The target was an HTH arsR-type domain-containing protein from Phycisphaerae.

Target sequence: MQKRGLAANELELEPLVGLFRLLSDKTRLNILMLLTKGERNVTSLCEELGLPQPTVSHHLGLLRMSNLIGNRRNGKQVFYGLNGQVEAGGDRGLQIAVEDFDIRITPRAG

Starting binder sequence: MKTAKEVAEELAKEFNVEIEMYNEGSSLFIDMRPKGSDISQELEIFHHGITEFSEEQRVRIHEEVVRLFLENVFPILIYIYKKEQ

Modelled complex:
């Protein structure tokens, strides 16, 4: 039996609350935006963000724990990339699937 | 019960932004712009069970999702976009 109608109350929104709070950080958002352009290792992310490795690794851990990114070995290096729950939403946007929601976030210039 | 128009007006006042909301197909589209800015953020919300929701349920879900976005994500995105200009 599917829980649609009333199941969309606050309890059904908990995954979105978690997602939006995770996205409420400049470093984490910038990591996700960089990863929409392709996979990166930690050294590359640190250089592009101008941040020390412990800081970037901390945020990568949070993003992995929340299943927004994954990693894979490519030769001697570990590369991080989006894991399908988050995808590029065009050139500068994000598309995210959470439970029964599809959310698309797109910048617009005016 | 609140209408979508009332929700948009309340959120626009609460967060001091310009908001345009409209439905296209089964998705809700929301354009949000800080007052005085030439940069805006579009949010599209689709729920797979939307056809089973009453109008009141849809408005409430959309209000809650948009509020969460305005509170948590929107300010950071706008900050990032401004630095890119």
């Amino acid at each position: 039996m599917q829980k649609r109608g009333l199941a969309a109350n606050e309890l059904e929104l908990e995954p979105l609350v978690g997602l939006f709070r995770l996205l409420s950080d400049k470093t984490r958002l910038n990591i996700l935006m960089l990863l929409t352009k392709g996979e990166r290792n930690v050294t590359s992310l640190c250089e592009e963000l101008g941040l020390p490795q412990p800081t970037v690794s901390h945020h990568l851990g949070l993003l992995r724990m929340s299943n927004l990114i994954g990693n894979r070995r490519n030769g001697k290096q570990v590369f991080y990339g989006l894991n399908g729950q988050v995808e590029a939403g065009g050139d500068r946007g994000l598309q995210i699937a959470v439970e029964d929601f599809d959310i698309r976030i797109t910048p617009r210039a005016g | 019960m609140k209408t979508a128009k009332e929700v948009a007006e309340e959120l626009a006042k609460e967060f001091n932004v310009e908001i345009e909301m409209y439905n296209e197909g089964s998705s809700l589209f929301i354009d949000m712009r800080p007052k005085g800015s030439d940069i805006s953020q579009e949010l599209e919300i689709f729920h797979h069970g939307i056809t089973e929701f009453s109008e009141e349920q849809r408005v409430r879900i959309h209000e809650e999702v948009v509020r969460l976005f305005l509170e948590n994500v929107f300010p950071i995105l706008i900050y990032i976009y401004k630095k890119e200009q």

All structures and effects on binding described here were predicted by computation, and none was measured at the bench.

The first mutant carried F69G and L77F in the binder's second helix, and predicted binding was greatly reduced. In the starting design, F69 had rested against target F20 and I105, and L77 against target L29. The mutant could not be placed on the target with confidence, so its contacts were unknown. Glycine removes a large hydrophobic side chain and tends to destabilize helices, while phenylalanine needs more room than leucine, so either swap could have been responsible. The starting design remained the incumbent.

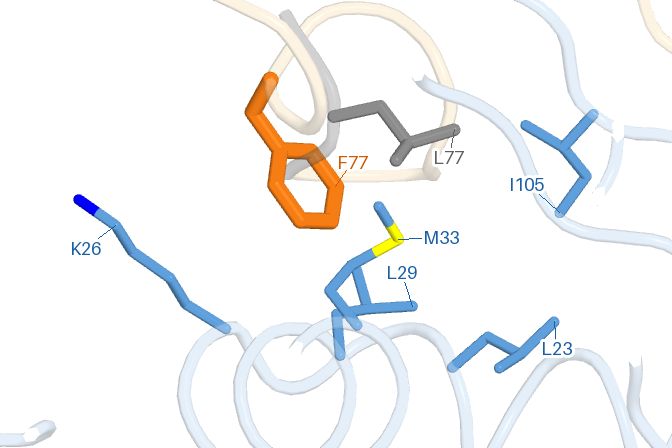
The L77F swap with target L23, K26, L29, M33 and I105; close-ups show the old side chain in gray, the new one in orange and target residues in blue. Each close-up shows one of several predicted models, with close polar atoms joined by dashes; some don't hold up in repeat predictions, and the text doesn't count them.

With F46I and I80V, predicted binding was essentially unchanged. In the binder's third strand, I46 kept both the backbone hydrogen bond and the packing that F46 had made with target D102, suggesting that an aromatic ring was dispensable there. In the second helix, I80 had touched target L29 and N30, whereas the smaller valine touched target K26. Binder E44 also gained a salt bridge to target R104, but the incumbent stayed.

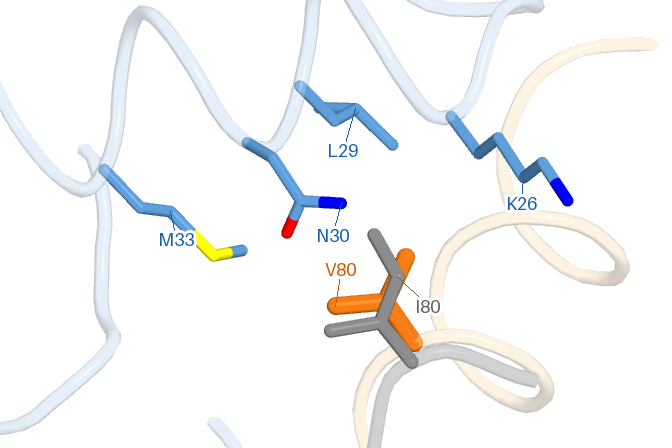
The I80V swap with target K26, L29, N30 and M33.

R60K and V73D, both in the second helix, sent computed binding sharply down, and the mutant was dropped. No reliable model of the complex emerged. Binder R60 had made no consistent contact with the target, but V73 had sat against target F20 and L23. Burying a carboxylate among such hydrophobic side chains is costly, which made V73D the likelier cause, although it was not tested alone.

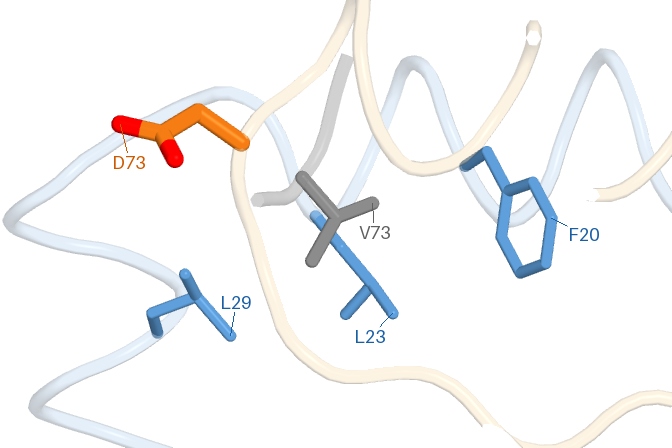
The V73D swap, laid onto the earlier design's pose, with target F20, L23 and L29.

The next mutant combined E42K, I45Q and F46N in the third strand, and predicted binding was reduced. The backbone hydrogen bonds from positions 42 and 46 to target T106 and D102 survived, but the side chains lost contacts. K42 gave up the salt bridge to target R108 and put a like charge beside it. Q45 touched target F101 but no longer I103, and N46 stopped packing against target D102. The charge reversal and the polar side chain in a hydrophobic site were both plausible causes. The incumbent was kept.

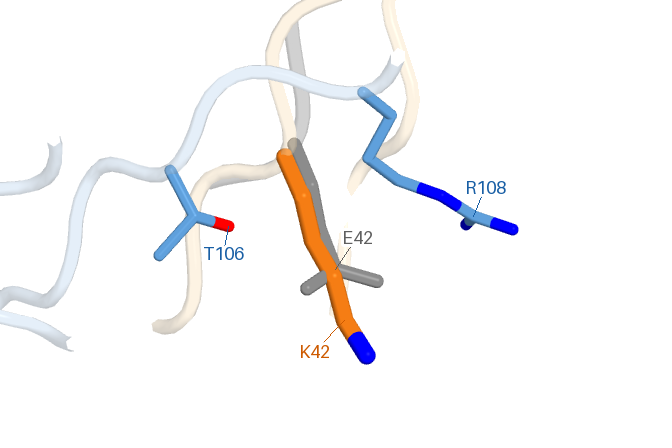
The E42K swap with target T106 and R108.

S40R with E52N left predicted binding about where it was. In the third strand, R40 preserved the serine's backbone hydrogen bond to target R108 and added packing against that residue and target G110, with no evident benefit. Binder loop position 52 made no lasting target contact as either glutamate or asparagine. Neither swap was retained.

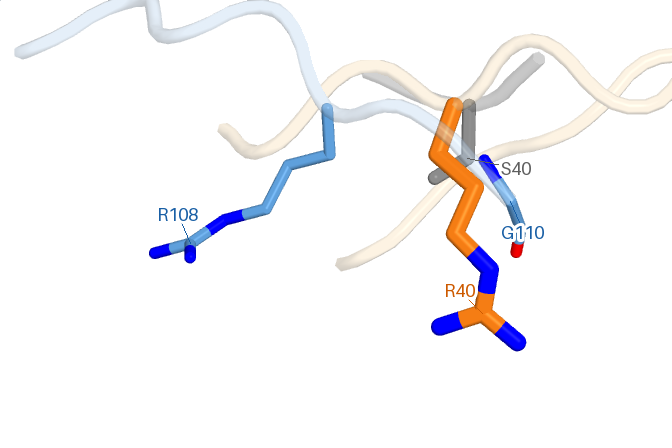
The S40R swap with target R108 and G110.

For E52K and I80E, computed binding showed no clear change, and the incumbent stood. The lysine gave the previously unengaged loop position a salt bridge to target E12. E80 exchanged the isoleucine's contacts with target L29 and N30 for one with target K26, as valine had. Position 80 thus appeared to accept quite different side chains, and the new salt bridge, perhaps weakened by exposure to water, brought no net gain.

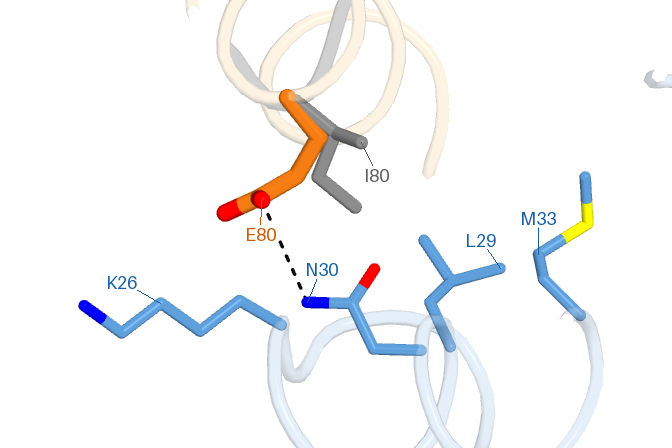
The I80E swap with target K26, L29, N30 and M33.

Predicted binding was improved by H47M together with E64Q. In the third strand, H47 had lain against target D100 and F101; the flexible, nonpolar methionine kept F101 and reached L11 in a target loop. Binder F53 also came to rest against target E10 and L11, while binder I45 and I61 lost contact with target F101. In the second helix, Q64 touched target L13 just as the glutamate had. Covering L11 or removing a charge beside L13 may have helped, but the swaps were not separated. This mutant became the incumbent.

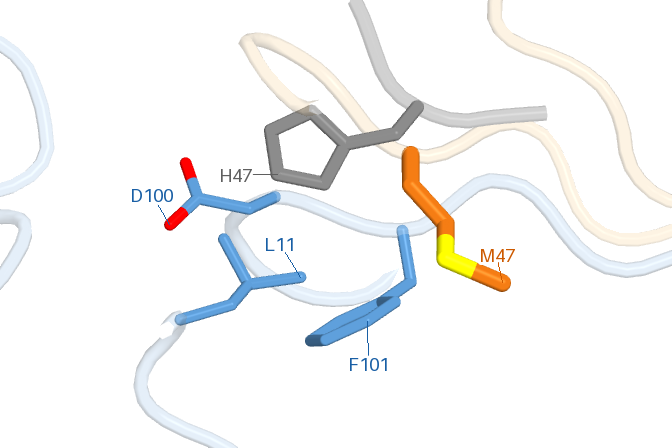
The H47M swap with target L11, D100 and F101.

When S40P, H48S and L68D were introduced, computed binding went down. P40 retained the backbone hydrogen bond to target R108. In the loop after the third strand, S48 still bonded to the backbone of target D100 but lacked the histidine's hydrogen bond to target D102. In the second helix, L68 had covered target V17 and F20, and the short, charged aspartate reached only F20. Poorer coverage of this hydrophobic patch was a reasonable explanation, though the other swaps may have contributed. None was carried forward.

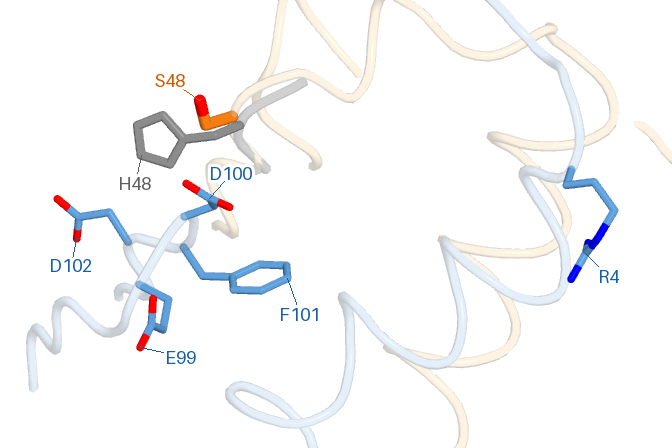
The H48S swap with target R4, E99, D100, F101 and D102.

A mutant bearing D38R, E42D and L68K was predicted to bind much like the incumbent, which stayed. Loop residue R38 kept the backbone hydrogen bond to target G110, and D42 preserved the glutamate's contacts, including the salt bridge to target R108. K68 still covered target V17 and F20 despite bringing its charge near target R21, so its long aliphatic stem apparently substituted for leucine. Binder H48 lost its hydrogen bond to target D102, suggesting that this bond was not essential.

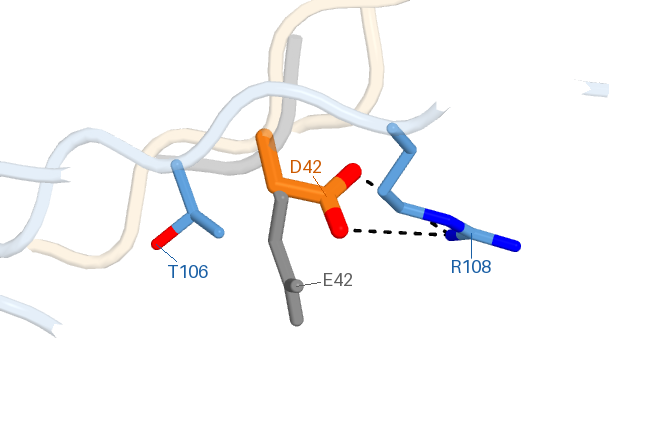
The E42D swap with target T106 and R108.

E42L, F46E and I61K together left predicted binding unchanged and were not adopted. L42 still packed against target R108 but could not form the salt bridge, which binder D31 now supplied. E46 paired with target R104 while approaching the like charge of target D102. In the second helix, K61 maintained the isoleucine's contact with target L11 and added a hydrogen bond to its backbone. Gains and losses may have cancelled, and the backbone bonds at positions 42 and 46 again persisted.

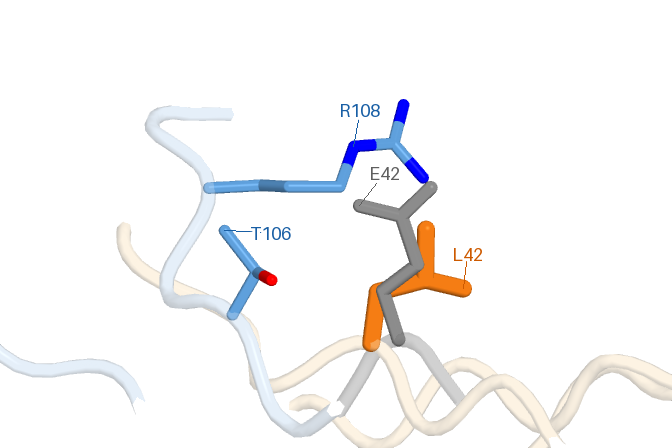
The E42L swap with target T106 and R108.

Computed binding also held level with E44Q and L68M. In the third strand, Q44 kept the backbone pairing with target R104 and added a further hydrogen bond to it. M68 covered target V17 and F20 as leucine had, consistent with a preference for a long nonpolar segment there. The incumbent was not replaced.

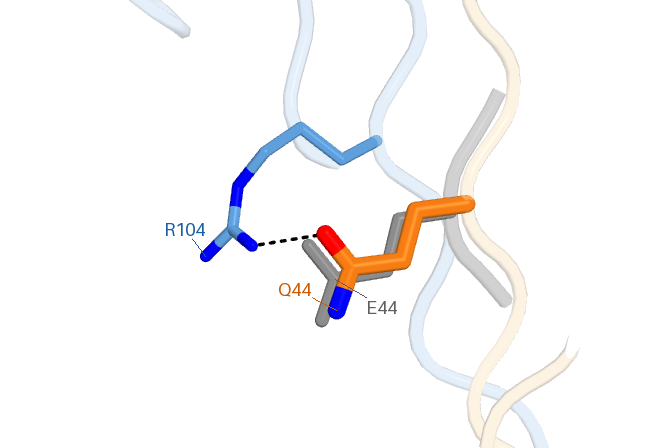
The E44Q swap with target R104.

Q57N and Y81R, both in the second helix, improved predicted binding. Binder Q57 had only grazed target N9, whereas the shorter asparagine hydrogen-bonded to the backbone of target N9 and L11 and packed against L11. R81 kept the tyrosine's contact with target P107 and added a hydrogen bond to the backbone of target R108. Binder L43 and I45 also gained packing against target F20 and F101, respectively. Anchoring the target loop through its exposed backbone may have contributed, though neither swap was tested alone. The mutant took over as incumbent.

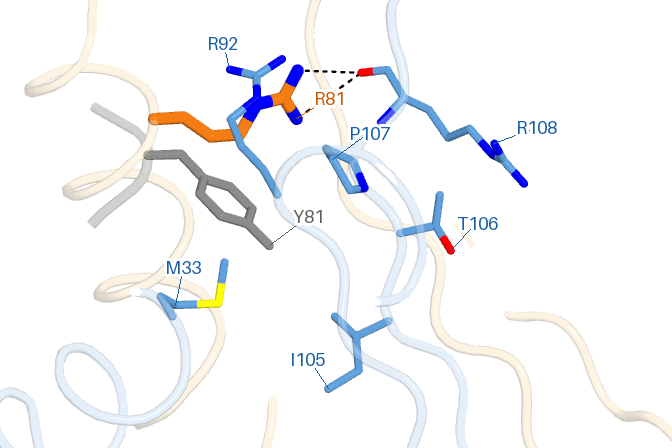
The Y81R swap with target M33, R92, I105, T106, P107 and R108.

The next mutant joined Q41I with two reversions, M47H and R81Y, and computed binding went up. In the third strand, Q41 had packed against target P107, while I41 only brushed target I105, T106 and P107. H47 touched the same target residues as the methionine: L11, D100 and F101. Y81 traded the arginine's bond to the target R108 backbone for one to the target R92 backbone, and lay against target M33, R92 and P107. Binder I45 and I50 gained contacts with target L16 and L11. The tyrosine's broader packing or isoleucine's preference for strands could have helped. This became the incumbent, showing that M47 and R81 were not required for a better prediction.

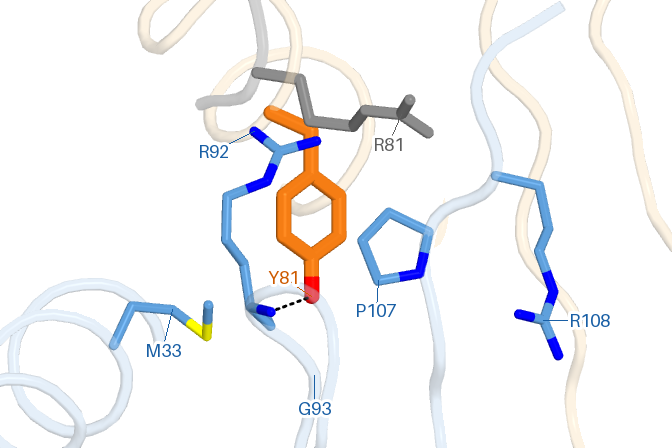
The R81Y swap with target M33, R92, G93, P107 and R108.

With R33H, I45V and V73H, predicted binding was reduced, and the incumbent was kept. Position 33, in the binder's second strand, scarcely reached target G110 before or after. V45 held on to target F101 and I103 but lost L16. H73 kept the valine's contacts with target F20 and L23, added S24 and L29, and hydrogen-bonded to the F20 backbone, while binder L43 lost its contact with that phenylalanine. The added contacts may have reflected crowding by a bulky polar ring, and the shorter side chain at 45 may have left a gap.

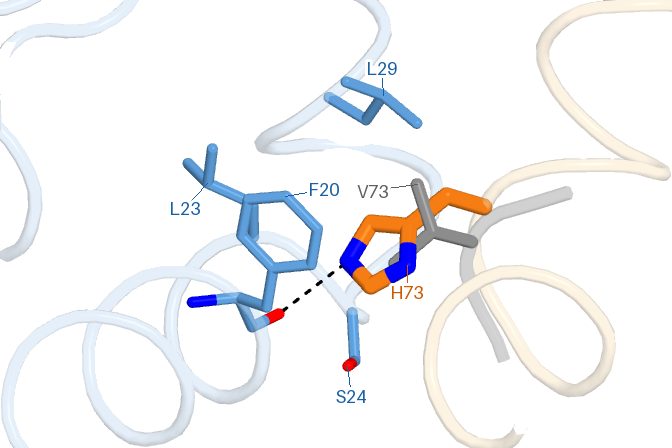
The V73H swap with target F20, L23, S24 and L29.

L68R with F69W made no appreciable difference to predicted binding. Binder L68 had touched target V17, F20 and R21, of which the arginine retained only V17. W69 kept the phenylalanine's contact with target F20 and extended to target I105. The larger ring was evidently accommodated and may have offset the loss next door. Neither swap entered the incumbent.

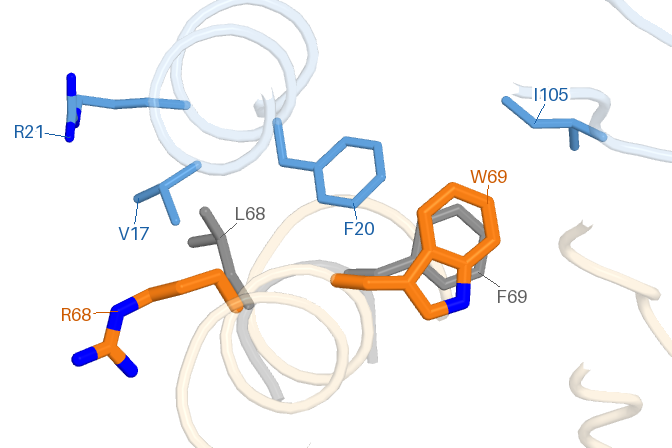
The L68R and F69W swaps with target V17, F20, R21 and I105.

Computed binding went down for H48G and L77F, so the incumbent remained. Binder H48 had packed against and hydrogen-bonded to target D100 and D102, whereas glycine made only a glancing contact with D100. F77 spread beyond the leucine's partner, target L29, to target M33, L94, I105 and P107. Meanwhile, binder I45 and I50 lost target L16 and L11. A loosened loop at 48 may have outweighed the extra packing, but L77F had now appeared in two poorer mutants, and crowding could not be excluded.

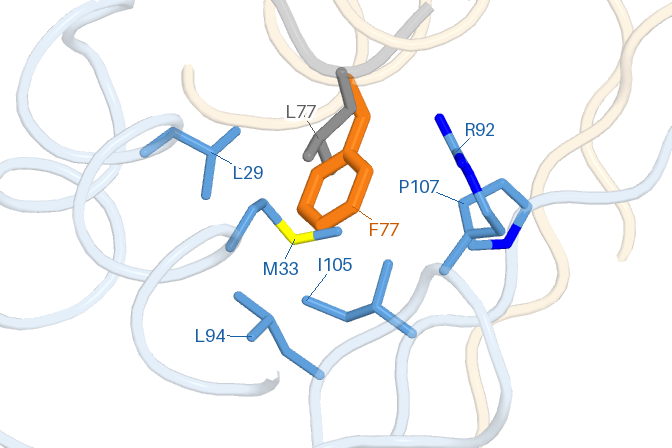
The L77F swap with target L29, M33, R92, L94, I105 and P107.

E56N and Y79D, in the second helix, left predicted binding unchanged and were not kept. Binder E56 had packed against target E10 despite their like charges. Asparagine removed that repulsion but made only faint contact with target N9 and E10, so the effects may have balanced. Position 79 had no stable target contact as either tyrosine or aspartate.

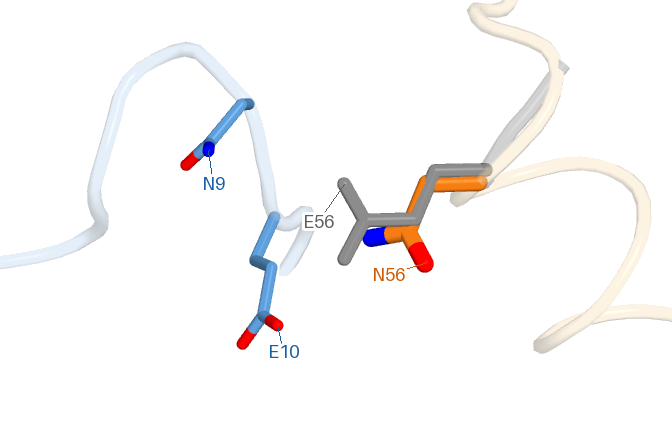
The E56N swap with target N9 and E10.

The best design overall was the mutant produced by Q41I, M47H and R81Y. It differed from the starting binder only by Q41I, Q57N and E64Q, had a confidently modelled interface, and was predicted to bind far better.

Final binder sequence: MKTAKEVAEELAKEFNVEIEMYNEGSSLFIDMRPKGSDISIELEIFHHGITEFSEENRVRIHEQVVRLFLENVFPILIYIYKKEQ

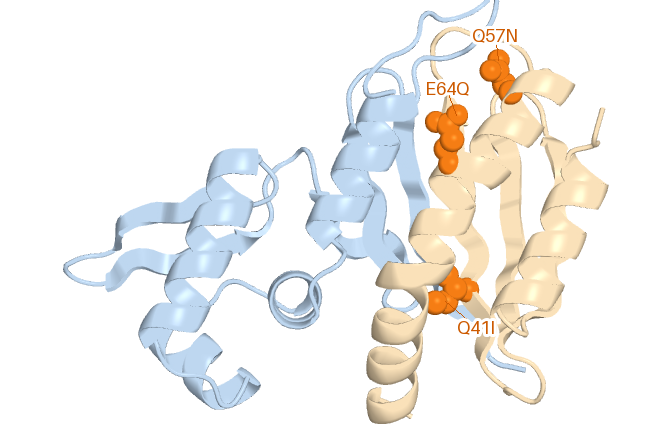
The whole final complex, with the target in pale blue, the binder in pale orange and side chains that differ from the start as orange spheres.

For this target, the predictions favored a binder that paired a strand with the target's D100 to G110 segment and laid a helix across its hydrophobic face. The pairing ran through the backbone of binder positions 38, 40, 42, 44, 46 and 48 and tolerated varied side chains at most of them. An acidic residue at 42 complemented target R108, although leucine was accepted, and every mutant lacking histidine at 48 fared worse. Isoleucine at 45 suited target L16, F101 and I103.

In the binder helix, the favored arrangement around target V17, F20, L23 and L29 was V65, a long side chain with a nonpolar stem at 68, an aromatic at 69, valine at 73, I76 and L77. Binder Y81 covered target M33 and P107, and N57 bonded to the target's N9 to L11 loop, with H47, I50 and F53 also against L11. I41 and Q64 accompanied the gains without clearly explaining them, while binder positions 52, 79 and 80 were permissive. Because swaps always came in groups, the warnings were tentative: the predictions argued against glycine at 48 or 69, aspartate at 68 or 73, histidine at 73, lysine at 42, a smaller or polar residue at 45, and phenylalanine at 77.